Reading side chain substitutions in a minibinder for a Bola-like protein

The target is a Bola-like protein from Opisthokonta: MIRSRIRNIRFKRFYSLSSGEAELHKKLEKALEPKLLNVQDISGGCGSMYQIKIISEKFKGMSMVKQHRLVNEILKDDISKMHGVRLDTQSTE

The binder's first parent sequence is: SREEIAAILDRIVESVMEEARRYRASGGKGPPLSTFIFSPETVPELLAEIDRALAEVLNPSLRRLLRYIREALREQGVELDLDLAPVAEILDQ

The predicted pose of the binder on its target:
């Protein structure tokens, strides 16, 4: 019983994002319905730069450049309020 | 702030070096680009910070990497794609 509660605490920590990370994650989840999505603040918690990994079927048939431009369009207003993002996008195979 | 831009440049350089090493280790089968999207006002701040770093950095490979990033940033602007093959070559020297 105590061990299952500890596992649940660990599980919650793995899904516990900062508010900035959570906002971006929610927006990208809705727009791209990704099979894999990771959003991580890489500015030391300042919310000024994020690393984003996305795997989505909505990228099928797009060049990598077009995939990044689509993400930029989705996040345009968010990026204007920060320094930037590092993108890693991939279609499903 | 200038301190924040310097930290972001350091993170970009570290990320690109790490990604290039992984690309090389995969025999060129991993993703071939490191991609960043910046806010418009961040680009000139990064260019200024690169120039400041080049005034202080002595390591020849790091200087070549900084010059490579600077020229790519000047050419591409807010949507920066860095080809990892040239970065890997710089690091091998």
């Amino acid at each position: 019983m105590i061990r299952s509660r500890i596992r649940n605490i660990r599980f919650k920590r793995f899904y516990s994002l900062s508010s900035g990370e959570a906002e971006l994650h929610k927006k990208l989840e809705k727009a791209l319905e990704p099979k894999l999505l990771n959003v991580q603040d890489i500015s030391g918690g300042c919310g000024s730069m994020y690393q984003i990994k996305i795997i989505s079927e909505k990228f099928k048939g797009m060049s990598m450049v077009k995939q990044h431009r689509l993400v930029n369009e989705i996040l345009k207003d968010d990026i204007s309020k920060m320094h930037g993002v590092r993108l890693d996008t991939q279609s499903t195979e | 702030s200038r301190e924040e831009i310097a930290a972001i440049l350091d993170r970009i350089v570290e990320s690109v070096m790490e990604e290039a090493r992984r690309y090389r280790a995969s025999g060129g089968k991993g993703p071939p680009l490191s991609t960043f999207i910046f806010s418009p006002e961040t680009v000139p701040e990064l260019l200024a910070e690169i120039d400041r770093a080049l005034a202080e950095v002595l390591n020849p490979s790091l200087r070549r990497l900084l010059r490579y990033i600077r020229e790519a940033l000047r050419e591409q602007g807010v949507e920066l794609d860095l080809d990892l093959a040239p970065v890997a070559e710089i690091l091998d020297q």

All structures and outcomes here come from computed predictions, not measurements.

Binder Leu58 lies in a loop, with no lasting target contact. Which is predicted to bind more strongly, Leu58Arg or the parent sequence? The variant appears stronger and becomes the parent sequence. Arginine makes no lasting contact either, so the contacts do not explain the gain.

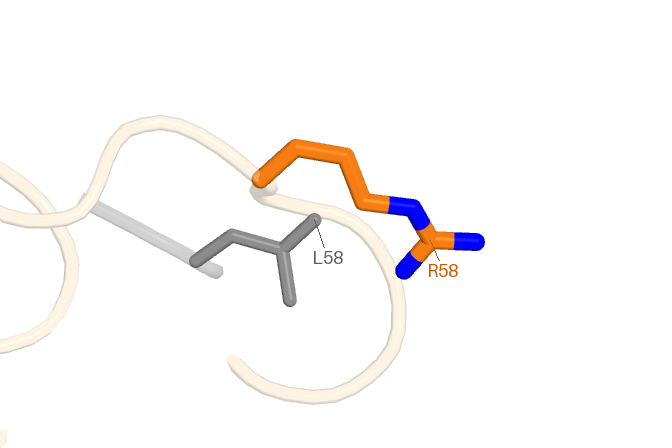
Leu58Arg, with the old side chain gray and the new one orange; target residues, blue elsewhere, are too distant to draw. Throughout, dashed lines are the polar contacts of just the one model drawn; the text follows the consensus of the predictions, so the two can differ.

On the binder's first strand, Phe36 and Phe38 rest against target Met49, and Phe36 also meets target Arg86. Is Phe36Met+Phe38Glu a stronger binder? No, it is predicted to be far weaker, and it cannot be placed reliably on the target. Losing two rings and adding a charge near methionine may disrupt hydrophobic packing.

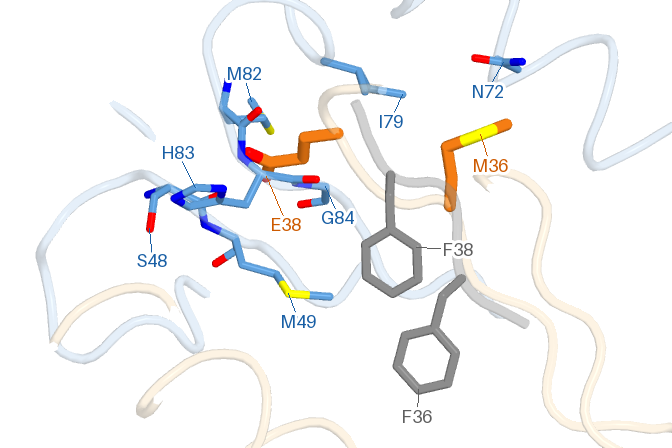
Phe36Met+Phe38Glu overlaid on the earlier pose, near target Met49, Ile79 and His83.

Binder Thr35 touches target His68 and pairs its backbone with target Leu87, while binder Phe38 meets target Met49. Would Thr35Ile+Phe38Gln strengthen the grip? No, the predicted grip weakens greatly. No reliable bound arrangement emerges, so contacts cannot tell us which substitution is responsible.

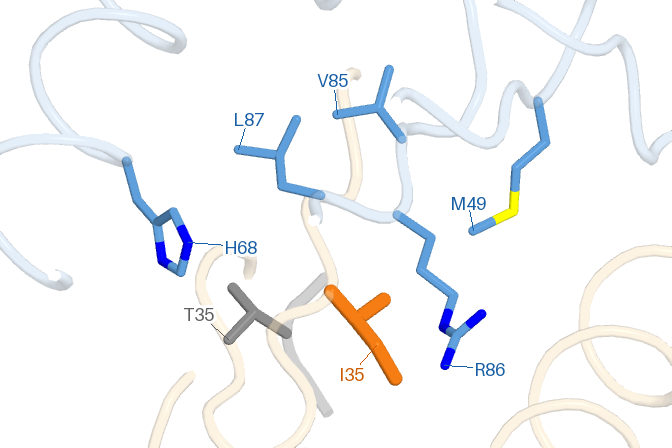
Thr35Ile overlaid on the earlier pose, near target His68 and Leu87.

Would Thr35Glu+Phe36Met, replacing the strand residues against target His68, Met49 and Arg86, help or hurt? It hurts predicted binding badly, and the binder's placement is again uncertain. Added charge or the lost ring might unsettle the strand pairing.

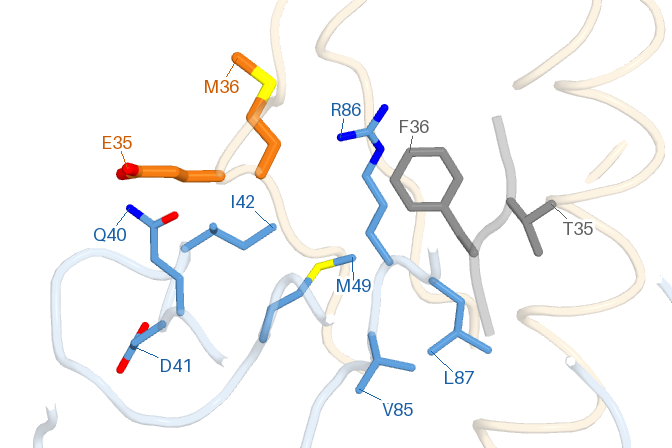
Thr35Glu+Phe36Met overlaid on the earlier pose, near target Met49, Arg86 and Leu87.

In the binder's first helix, Ile8 contacts target Met49 and His83, while Arg11 only grazes target Ile42. How does Ile8Val+Arg11Phe rank against the parent sequence? It is predicted to bind far more strongly and is carried forward. Valine keeps both contacts, and phenylalanine lies against target Ile42, Met49, Gln51 and Arg86. The ring probably covers this partly hydrophobic patch better and removes a positive charge near the target arginine, though valine may contribute too.

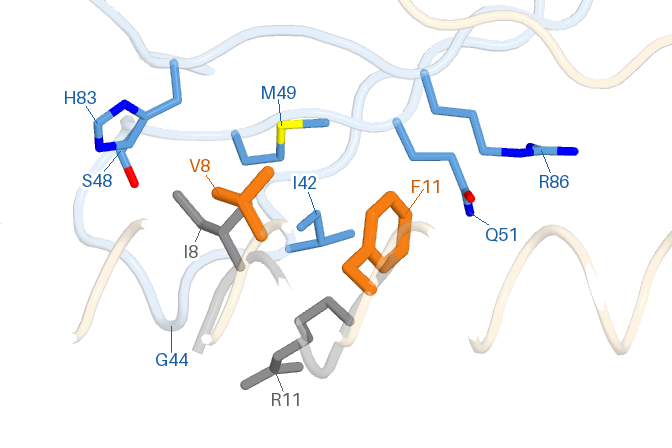
Ile8Val+Arg11Phe with target Ile42, Met49, Gln51, His83 and Arg86.

On the same helix, Glu4 hydrogen bonds to target His83 and Ser15 brushes target Arg86. Does Glu4Val+Ser15Trp make a stronger binder? No, computed binding is much weaker. Valine loses the hydrogen bond. Tryptophan reaches target Gln51 and Arg86, but binder Phe11 loses target Met49 and Gln51, suggesting that the large ring displaces its neighbour.

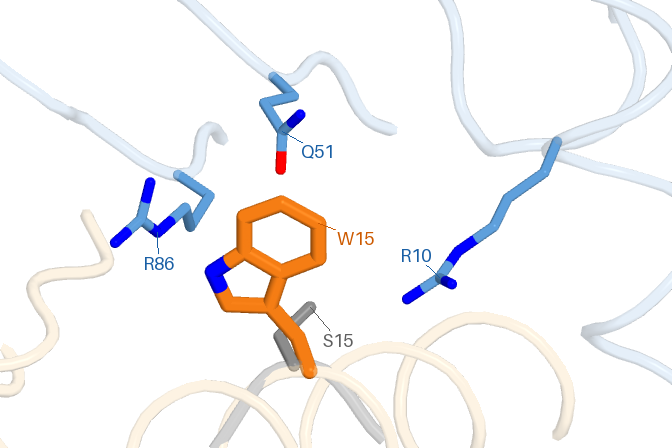
Ser15Trp with target Arg10, Gln51 and Arg86, the old binder overlaid on the new pose.

Binder Phe38 now only skims the target, while the loop residue Ser39 hydrogen bonds to the backbones of target Met82 and His83. Would Phe38Thr+Ser39His tighten the hold? No, the modelled hold is far weaker. Threonine bonds to the target His83 backbone and histidine meets target Ser80, but binder Thr42 loses its bond to that backbone, and binder Glu79 its bond to target Asn72. The new contacts seem to come at the expense of existing ones.

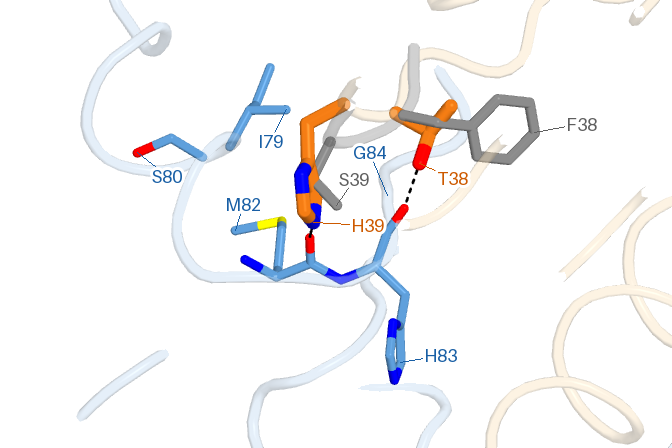
Phe38Thr+Ser39His with target Ser80, Met82 and His83, the old binder overlaid on the new pose.

Binder Glu19, in the first helix, forms a salt bridge with target Arg86, and binder Thr35 hydrogen bonds to target His68. Would Glu19Asp+Thr35Ala help or hurt? It helps predicted binding, and this design becomes the parent sequence. Aspartate keeps the bridge. Alanine gives up the side chain hydrogen bond but retains the histidine contact and backbone pairing, and binder Ser15 and Pro31 gain contacts with target Arg86 and Met64, respectively. The shorter side chains may together allow a closer fit.

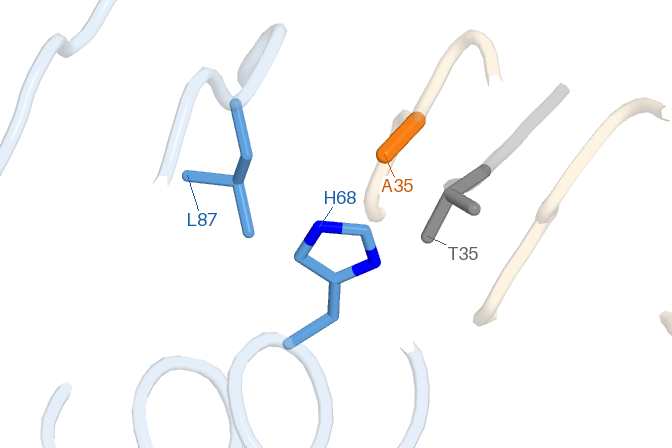
Thr35Ala with target His68 and Leu87.

Binder Ile5, in the first helix, leans on target His83. Which should bind more strongly, Ile5Trp or the parent sequence? Neither; the predictions look equivalent, and the parent sequence stays. Tryptophan meets the same histidine, but binder Val8 loses its contact there and Thr42 a hydrogen bond, perhaps offsetting gains elsewhere.

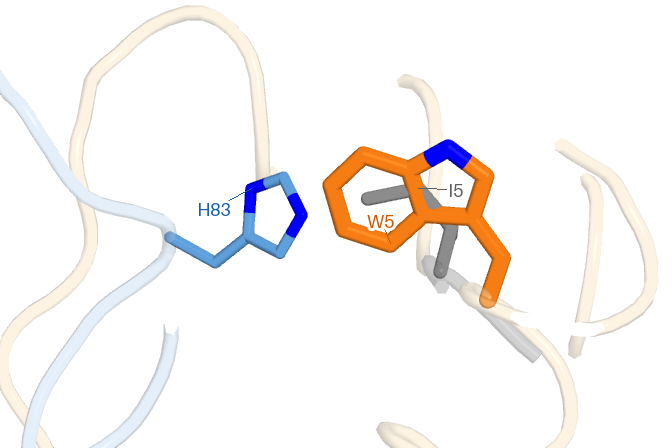
Ile5Trp with target His83.

Glu56, in the binder's second helix, has no persistent target partner. Is Glu56Asn a stronger binder? No, it is predicted to bind about as well. Asparagine also finds no partner, so this charge probably matters little.

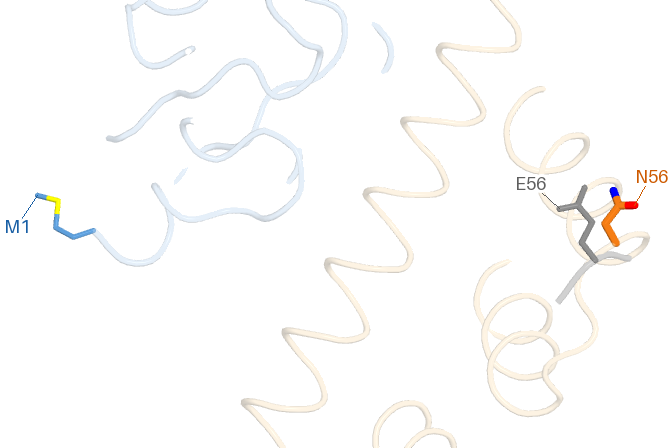
Glu56Asn with target Met1.

Binder Asp10, in the first helix, has no regular target contact, while Ala35 sits against target His68. Would Asp10Thr+Ala35Tyr strengthen the grip? No, the computed grip weakens. Tyrosine contacts target His68 and Leu87, but binder Pro31 and Pro32 leave target Met64. Its bulk may push that loop away, although the two substitutions are not tested separately.

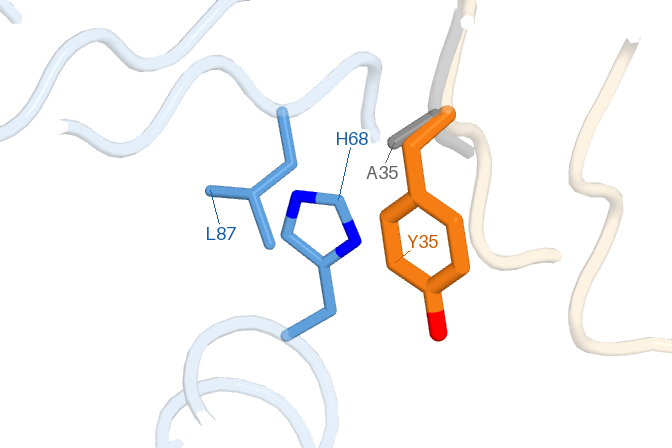
Ala35Tyr with target His68 and Leu87.

Binder Ile5 touches target His83, and binder Ser39 nestles by target Ile79 and Ser80 while bonding to the Met82 backbone. Would Ile5Thr+Ser39Tyr help or hurt? It hurts greatly in the prediction. Threonine hardly reaches the histidine, and tyrosine keeps the packing but loses the bond to target Met82. Either loss could matter.

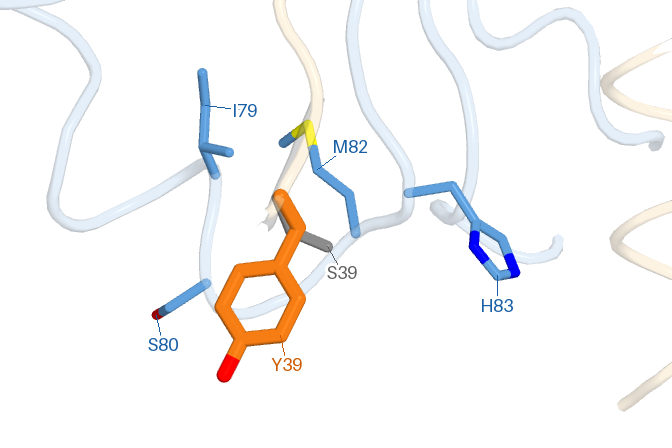
Ser39Tyr with target Ile79, Ser80, Met82 and His83.

Binder Val13, in the first helix, lacks a stable target contact, and Phe38 lightly brushes target Met49, Ile79, His83 and Gly84. How does Val13Trp+Phe38Gln compare with the parent sequence? The parent sequence is predicted to bind far more strongly. Tryptophan reaches target Ile2, glutamine no longer brushes target Met49, and binder Ile37 loses packing against target Val85. Phenylalanine may support the strand despite its light contacts, though tryptophan could also be disruptive.

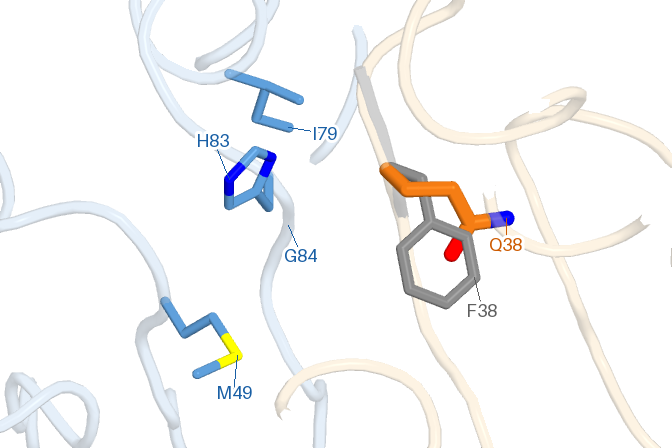
Phe38Gln with target Met49, Ile79, His83 and Gly84.

Neither Glu14 nor Glu56, both in binder helices, consistently touches the target. Is Glu14Asp+Glu56Pro a stronger binder? No, expected binding is about the same. Aspartate meets target Arg3 without evident benefit, and proline, which often disturbs helices, has no regular target contact.

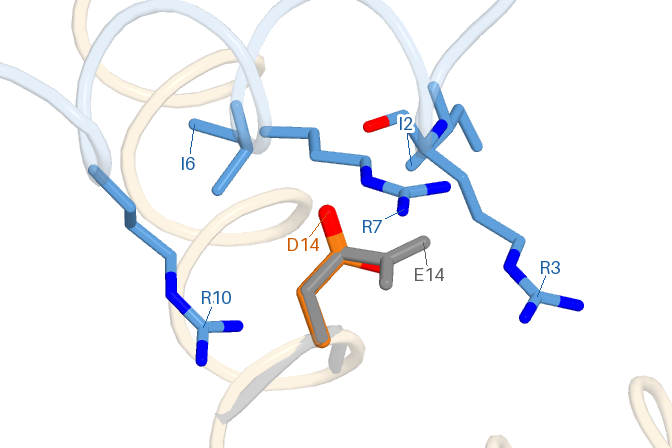
Glu14Asp with target Arg3, Ile6, Arg7 and Arg10.

Binder Ile37 fits among target Asn72, Ile79, Val85 and Leu87. Asp81, on the binder's second strand, touches target Val65 and hydrogen bonds to target His68. Would Ile37Leu+Asp81Arg strengthen the grip? No, predicted binding stays roughly where it was. Both replacements keep those partners, which may explain the tie, although arginine comes near the like charge of target Arg69.

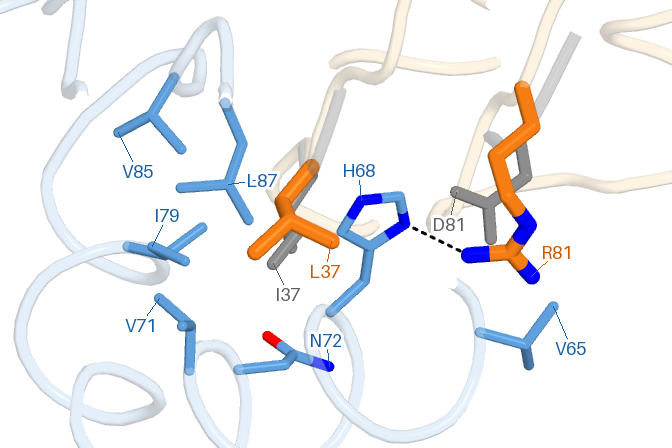
Ile37Leu+Asp81Arg with target Val65, His68, Asn72, Ile79, Val85 and Leu87.

Ala6 and Asp10, in the binder's first helix, make no sustained target contact. Would Ala6Gln+Asp10Lys help or hurt? Neither, really, according to the prediction. The replacements also stay free of the target, probably why even a charge reversal is tolerated.

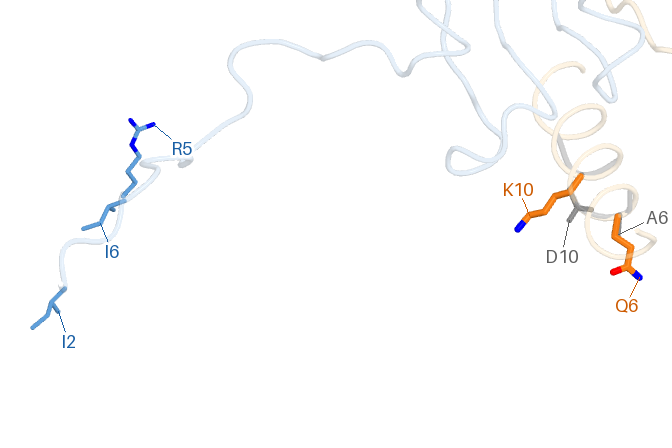
Ala6Gln+Asp10Lys with target Ile2, Arg5 and Ile6.

Binder Phe11 covers target Ile42, Met49, Gln51 and Arg86. Which is predicted to bind more strongly, Phe11Tyr or the parent sequence? Neither; they look equivalent. Tyrosine covers much the same patch and hydrogen bonds to target Gln51, suggesting that the ring matters more than the hydroxyl.

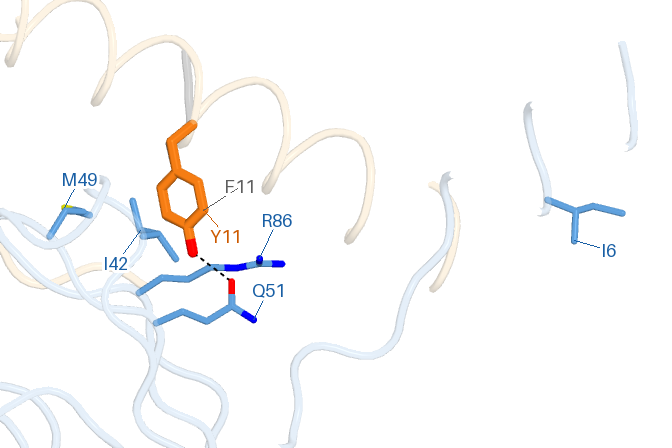
Phe11Tyr with target Ile42, Met49, Gln51 and Arg86.

The best design, predicted to bind far better than the start, carries Ile8Val+Arg11Phe+Glu19Asp+Thr35Ala+Leu58Arg: SREEIAAVLDFIVESVMEDARRYRASGGKGPPLSAFIFSPETVPELLAEIDRALAEVRNPSLRRLLRYIREALREQGVELDLDLAPVAEILDQ

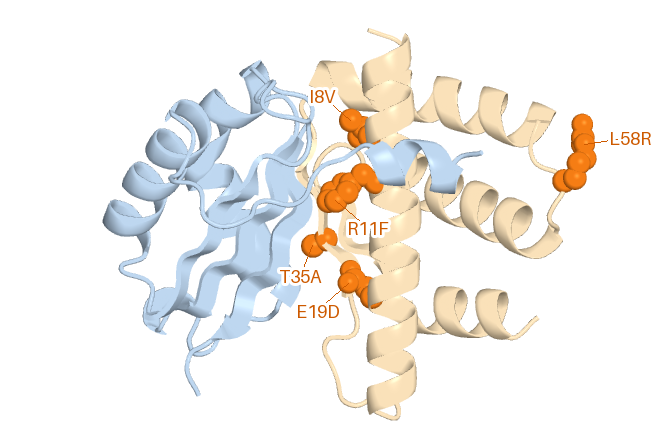
The final complex, with the target pale blue, the binder pale orange and side chains that differ from the start as orange spheres.

The predictions favor a binder strand whose positions 35 and 37 pair with the backbone of target Leu87 and Val85, with a small alanine at 35 and isoleucine or leucine at 37. Along the binder's first helix, they favor hydrophobic residues at 5 and 8 near target His83 and Met49, phenylalanine or tyrosine at 11, and an acidic residue at 19 facing target Arg86. Binder Glu4, Ser39 and Thr42 supply hydrogen bonds around target Met82 and His83, while binder positions 31 to 33, 79 and 81 engage the target helix running through Met64 and Asn72.

The predictions also favor keeping binder Phe36 and Phe38, and avoiding polar residues at 38 and bulky ones at 15, 35 and 39. Each of these cautions rests on paired substitutions, with position 38 the most often implicated.